# Designing a minibinder against a Helicobacter outer membrane protein

A site built from β-strands poses a particular chemical problem. Its backbone offers hydrogen bonds that almost any residue could make, so how do we choose the side chains? Here the site belonged to a Helicobacter outer membrane protein, and the binder had 76 residues. Every structure and binding effect we will discuss was computed rather than measured.

The target sequence: MLGWQVYSAKNWGWNFKAFFGYAGYGSDIKTPDNNTEKFNSSALHYGIEASYLYDFIISQQHTFGMNVGIGYEFGTFIGQKLDTTSLDSYTKTSFISSIGVHYFLNVNHQFWLTYKYKSGYNVGDGGNQNVNGSQLKYSTTPNNVLTFAYAYKF

The starting binder: QDREGDREFWFAAVVAEGEFVFRDPGGRPIRIRIRIAIAVSYSYRRRRRRPRRPRPRPRFLIEIEINPAEPEPELV

Modelled complex:
């Protein structure tokens, strides 16, 4: 994860991030025969975010402000399996908008609470594959995310 | 503190990551993802002729996400 932050004035500035993450997903599927099969997928999540920071309160010990941002995320889904059958990979993208608050204590402690709205993975199709005479539609849908972050600067 | 023109660059590496899954009878699990990262940040105020030499500052980061995504496989 890479970041760049600049304050253009005493009370407002900009934050830019490039991120990369890995996640695993699993689910159970009932077949038409009432058997249960396990779906597993791995995902690479990567993208960029840009945020505007505005500080309402700035004192020697306390800074409190808000932030709003936008971003674009890619989800590349790999290593997908239904039980032992390998499934094709795919990539989807999502637009991110965010709003949050931040609190800085004594320049060393930073607390962030951010709500991210994701439009879903709307660009690109999920997977669709015939397995044992049944057609499997497989897709991962992102949720809106509440993020709490704490940072300490030495 | 005069923050005008202050700039910060950082690089973070995730050193620990875990996911907790809470299930209910409706089959809609709640997923909580926790990430712990160590970062190095460089803060400086740039002047094009004579930039200040930045001092590296370590950072510790914890990030908690609730329900980041849900797989929806379906047999048709």
């Amino acid at each position: 994860m890479l970041g760049w932050q600049v304050y253009s004035a005493k009370n407002w500035g900009w934050n830019f991030k490039a991120f990369f993450g890995y996640a695993g997903y699993g689910s159970d599927i009932k077949t038409p025969d009432n058997n249960t099969e396990k779906f597993n997928s791995s995902a690479l999540h990567y993208g960029i975010e840009a945020s505007y920071l505005y500080d309402f309160i700035i004192s020697q010990q306390h800074t409190f402000g808000m932030n709003v941002g936008i971003g674009y995320e890619f989800g590349t889904f790999i290593g997908q399996k239904l039980d032992t059958t390998s499934l094709d990979s795919y990539t989807k993208t999502s637009f991110i908008s965010s709003i949050g608050v931040h609190y800085f204590l004594n320049v060393n402690h930073q607390f962030w609470l951010t709500y991210k709205y994701k439009s879903g993975y709307n660009v690109g199709d999920g997977g669709n594959q015939n397995v044992n005479g049944s057609q499997l539609k497989y897709s991962t849908t992102p949720n809106n995310v509440l993020t709490f972050a704490y940072a300490y600067k030495f | 503190q005069d923050r005008e023109g202050d700039r910060e660059f950082w690089f973070a590496a995730v050193v620990a990551e875990g996911e907790f899954v809470f299930r209910d009878p409706g089959g809609r699990p709640i997923r909580i993802r926790i990430r712990i990262a160590i970062a190095v940040s460089y803060s400086y105020r740039r002047r094009r002729r004579r930039p200040r030499r930045p001092r590296p500052r370590p950072r510790f980061l914890i990030e908690i996400e609730i329900n980041p995504a849900e797989p929806e496989p379906e047999l048709v």

The binder's first, third and fourth strands paired with target strands. Each step altered the parent sequence, meaning the best design so far. Residues belong to the binder unless I call them the target's.

## W10T/P73A

Engineered into the starting sequence, W10T/P73A tightened predicted binding. T10 kept the backbone bond to target G3 but gave up tryptophan's packing against target G3 and K17. Position 73 traded target S27 and F39 for Y138. Alanine may suit a strand better than proline, though either substitution could have been responsible. Both were carried forward.

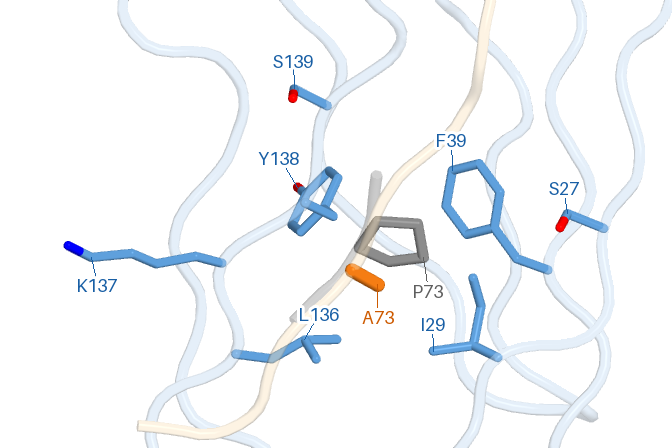
P73A, with the old side chain gray, the new one orange, and target residues including I29, F39 and Y138 blue. The close-ups each come from a single predicted structure, whose polar contacts are dashed; the discussion ignores those that don't recur across predictions.

## D2E/R3L/E63L

D2E/R3L/E63L yielded a binder expected to grip far less firmly than its parent, with no reliable placement on the target. R3 had formed a salt bridge with target D55 and hydrogen bonds to target Y7 and K10. Leucine's side chain can make none of these, a plausible cause, although E63, which had touched target T147, changed too.

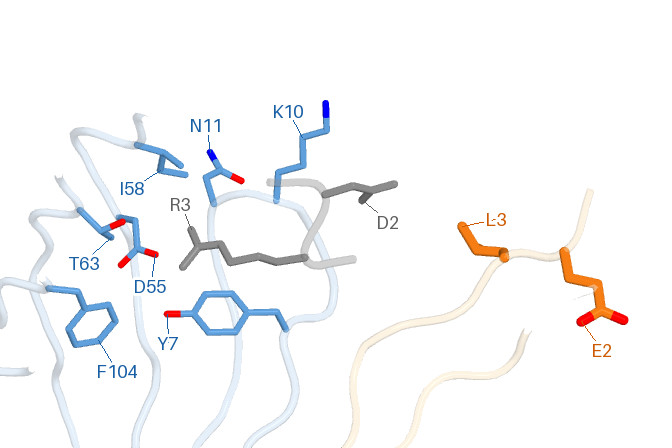
R3L and D2E overlaid on the earlier pose, near target Y7, K10 and D55.

## E4A/R7I

With E4A/R7I, predicted binding was essentially unaffected. Position 4 still touched target A9, while I7 reached target W4 as well as V6. The extra nonpolar contact brought no evident benefit, and the parent sequence stayed.

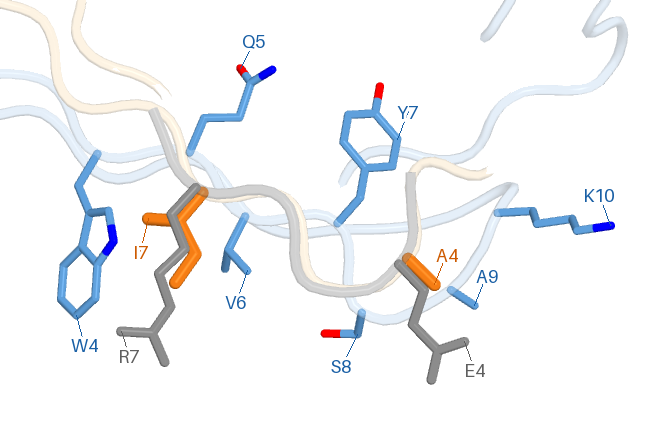
E4A and R7I beside target W4, V6 and A9.

## F60H/P68A/E70I

F60H/P68A/E70I left the modelled hold far looser. The original residues had made backbone bonds to target Y152, N143 and T141, respectively. The variant could not be placed with confidence, so we cannot apportion the damage.

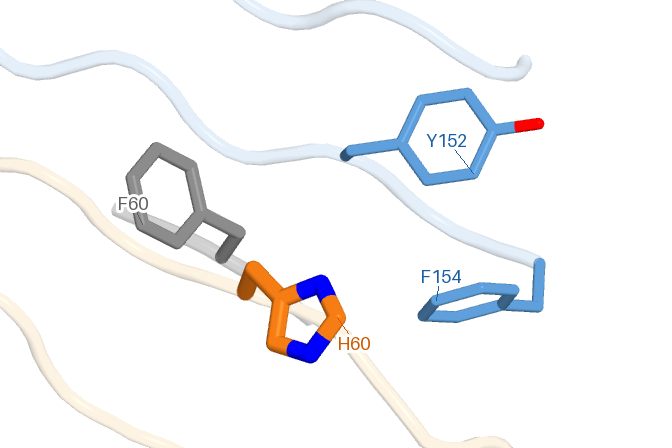
F60H beside target Y152 and F154.

## Q1D/F60W

Introduced into the parent sequence, Q1D/F60W loosened predicted binding. D1 lost glutamine's glancing contacts around target S59. W60 kept the backbone bond to target Y152 and added packing against target F154, so the contacts offered little explanation.

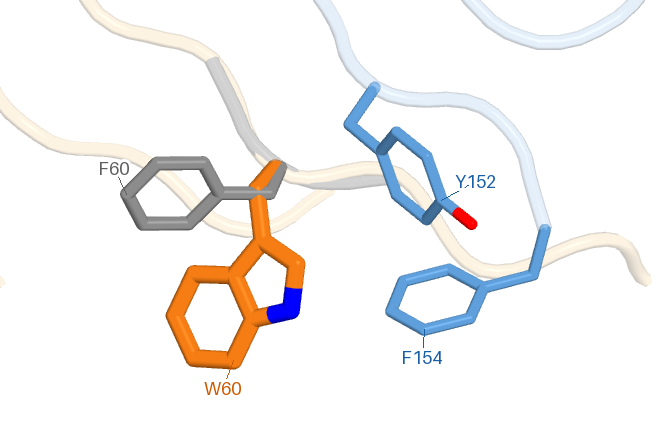
F60W with target Y152 and F154.

## P68T

P68T produced a binder predicted to grip far more firmly, and it became the parent sequence. Curiously, this loop position lost its backbone bond to target N143 and made no lasting contact in return. Elsewhere, the second strand's R31, R33 and R35 gained contacts with target Y25, A23 and Y22. Threonine may have let the loop rearrange and that strand settle against the target.

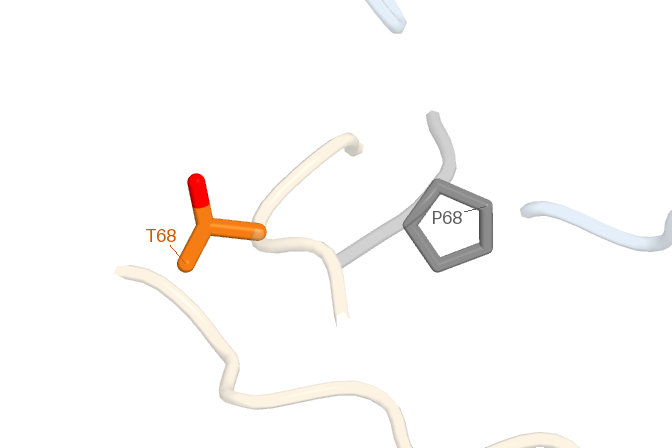
P68T, with the old binder overlaid on the new pose and no target residue near enough to draw.

## E4D/P58L

As for E4D/P58L, computed binding hardly moved. D4 still touched target A9, and L58 reproduced proline's backbone bond and packing with target F154. The pair was not retained.

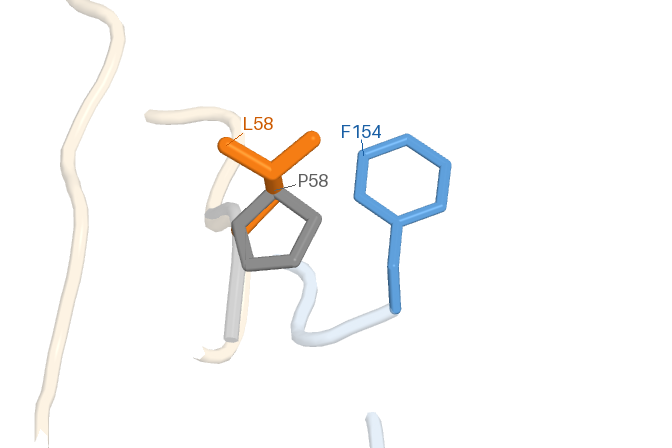
P58L beside target F154.

## E8Y/I64H

E8Y/I64H left the predicted hold much weaker, with no dependable bound structure. Tyrosine removed the charge that had paired with target K153, while histidine put a polar ring where isoleucine had rested against target F148. Either could have been costly.

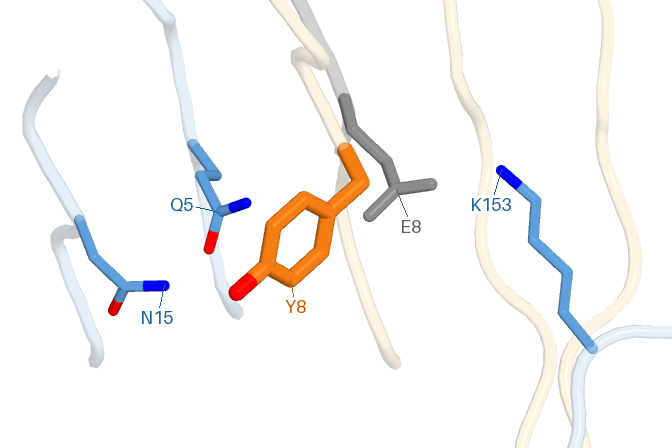
E8Y overlaid on the earlier pose, near target Q5, N15 and K153.

## D6V/E17Q/P58L

Built into the parent sequence, D6V/E17Q/P58L tightened predicted binding, and all three were kept. Q17 hydrogen-bonded to the backbone of target Y22, which glutamate had only grazed; an amide can donate a hydrogen bond where a carboxylate cannot. V6 lost a backbone bond to target Y7, and L58 stayed against target F154. The new bond may have helped, but its effect was not isolated.

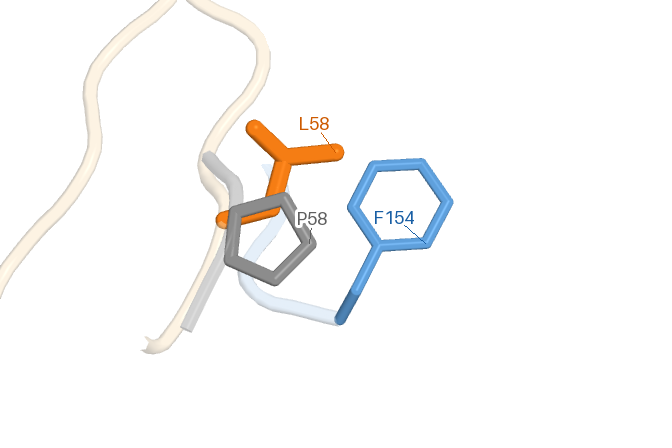
P58L next to target F154.

## R7V/T68P

R7V/T68P gave a binder expected to grip far less firmly. V7 added contact with target W4, and P68 recovered the backbone bond to target N143. Those gains did not explain the loss, but reversing the earlier loop substitution made proline a suspect.

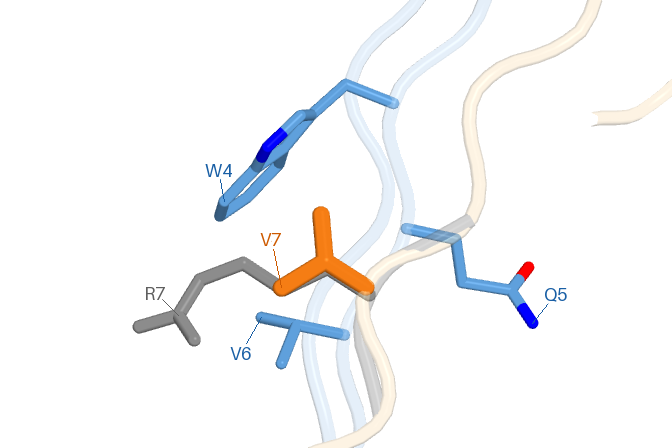
R7V beside target W4, Q5 and V6.

## V40L/E63M

In the case of V40L/E63M, modelled binding was about the same. Position 40 made no stable contact either way, and position 63 merely shifted its packing from target T147 to A149. The parent sequence stood.

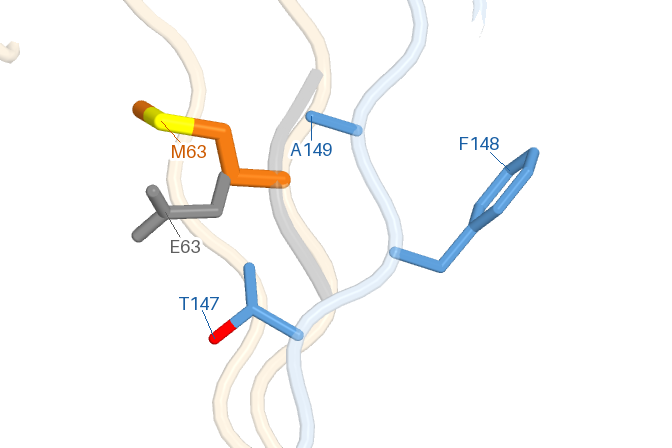
E63M near target T147, F148 and A149.

## Q17N/I66Y

Q17N/I66Y left the computed hold looser. Asparagine, one carbon shorter than glutamine, no longer reached the backbone of target Y22. Y66 kept its backbone bond to target L146 and added packing there. Lost reach was a plausible cause, though tyrosine's bulk could not be excluded.

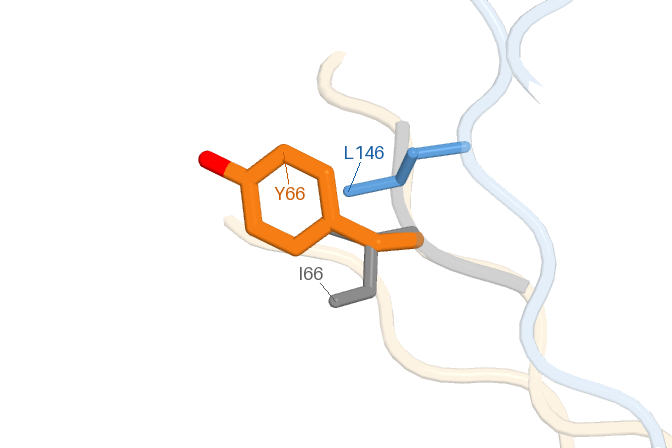
I66Y beside target L146.

## R7V/V21E/R59L

Placed in the parent sequence, R7V/V21E/R59L roughly preserved predicted binding and was set aside. L59 lost arginine's hydrogen bond to target Q110 and its packing with target Y152. Meanwhile V7 reached target W4, E21 brushed target G26, and E19 and R31 bonded to target G24, so gains may have offset losses.

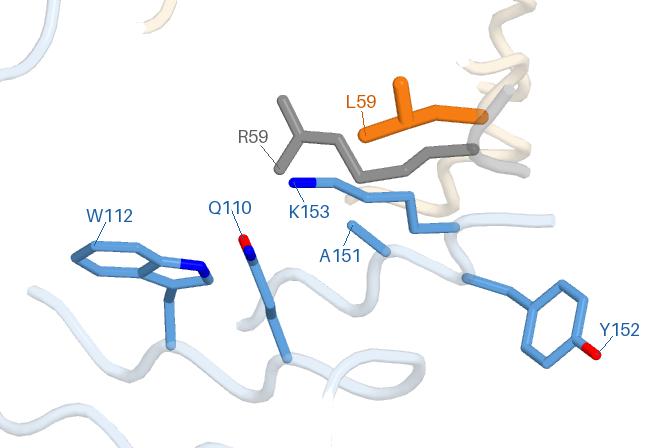
R59L among target Q110, Y152 and K153.

## T68P

T68P alone yielded a binder predicted to grip less firmly. Proline only skimmed target N144, where threonine had made no persistent contact. With so little direct interaction, the likelier cost was the restriction that proline's ring imposed on the loop.

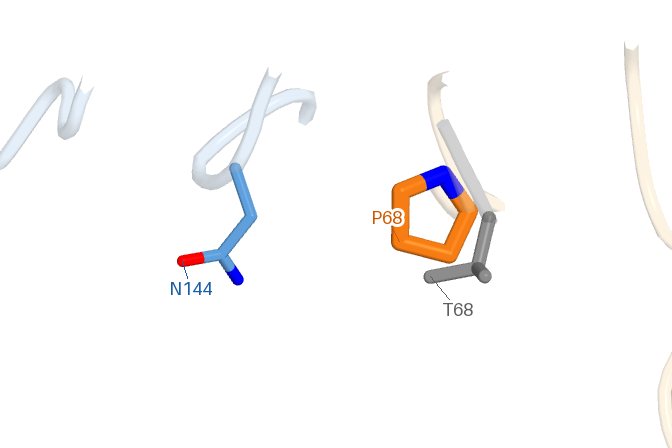
T68P near target N144.

## E63M

For E63M alone, predicted binding was largely unaffected, and the parent sequence remained. Methionine gave up packing against target T147 and only brushed target F148 and A149, suggesting that glutamate's charge and contact mattered little here.

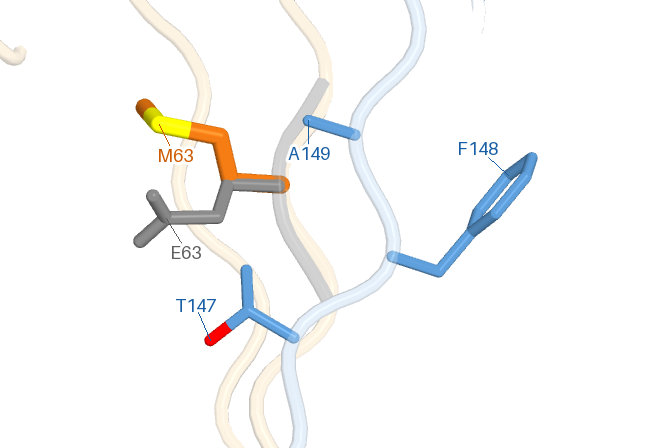
E63M alongside target T147, F148 and A149.

## R7V

R7V left the modelled hold about as it was and was not adopted. Valine again touched target W4 in addition to V6. This pointed toward proline in the R7V/T68P loss, although the contacts did not explain why that pair fared worse than T68P alone.

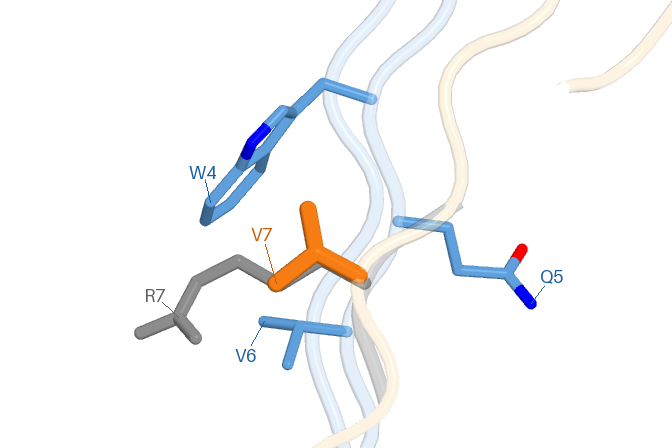
R7V with target W4, Q5 and V6.

## R23Y/F60L

Engineered into the parent sequence, R23Y/F60L kept predicted binding about level. Y23 turned a faint contact with target D28 into packing and a hydrogen bond, and L60 retained the backbone bond to target Y152. However, E8 lost its salt bridge to target K153, perhaps cancelling the gain. Neither substitution was kept.

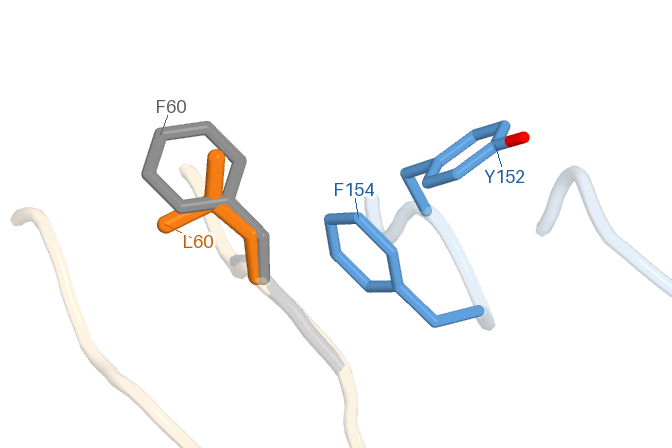
F60L beside target Y152 and F154.

## G5S/R23N

G5S/R23N made a binder expected to grip less firmly. N23 gained a hydrogen bond to the backbone of target D28, but S5 lost glycine's backbone pairing with target Y7. Even a small side chain may have disturbed the strand there, though serine was not tested alone.

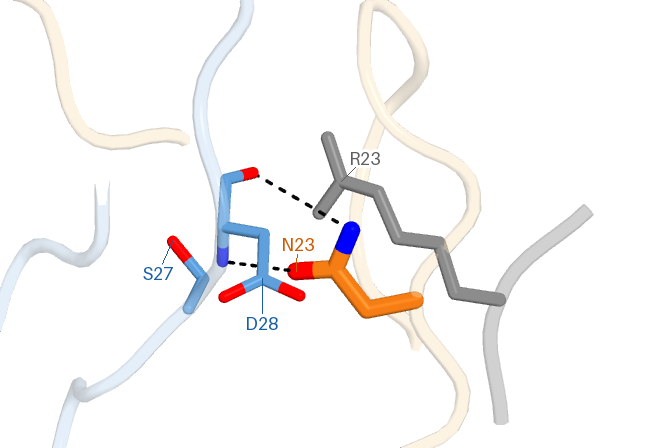
R23N near target S27 and D28.

## I64L

With I64L, computed binding was much the same, and the parent sequence stayed. Leucine kept the backbone bond to target F148 and added packing against it, suggesting that either aliphatic side chain could serve.

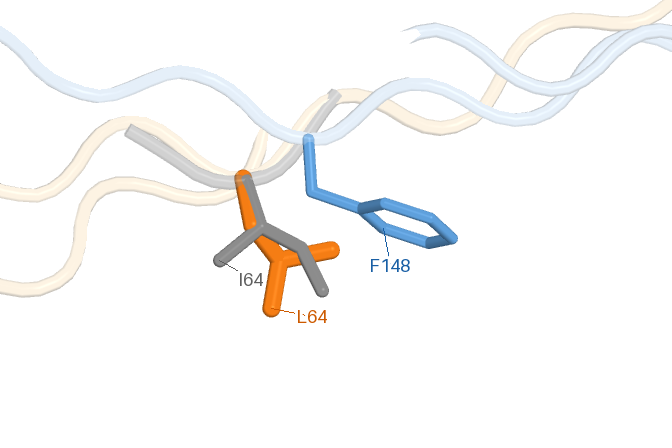
I64L beside target F148.

## What this target wants from a binder

The best design carried D6V/W10T/E17Q/P58L/P68T/P73A. It was predicted to bind far better than the start, with a confidently modelled interface.

Its sequence: QDREGVREFTFAAVVAQGEFVFRDPGGRPIRIRIRIAIAVSYSYRRRRRRPRRPRPRLRFLIEIEINTAEPEAELV

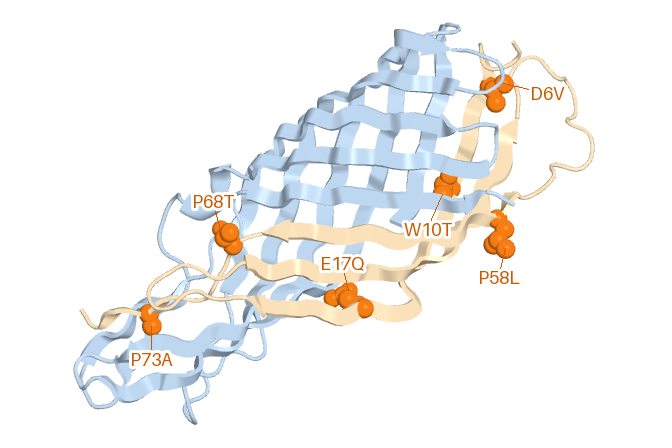
The final complex, with the target pale blue, the binder pale orange, and side chains that differ from the start as orange spheres.

The predictions favored an interface founded on backbone pairing. G5, E8, T10 and A12 paired along target M1 to Y7, the even positions from 58 to 66 along target L146 to F154, and E72, E74 and V76 along target Q135 to S139.

Around that framework, they favored complementary charges, with R3 facing target D55 and E8 facing target K153. They also favored long hydrogen-bond donors, Q17, R31, R33 and R35, reaching the target backbone from Y22 to G26. The preferred designs had glycine at 5, small residues at 10 and 73, and an aliphatic residue at 64. Most of these preferences rested on contacts or combined substitutions, so they remain tentative.

Extra nonpolar contact at 7 bought no predicted gain, and variants that removed the charge at 3 or 8, or put histidine at 60 or 64, fared badly, always alongside other changes. The clearest lesson came from a residue with no lasting target contact: at position 68, the predictions favored choosing threonine and avoiding proline.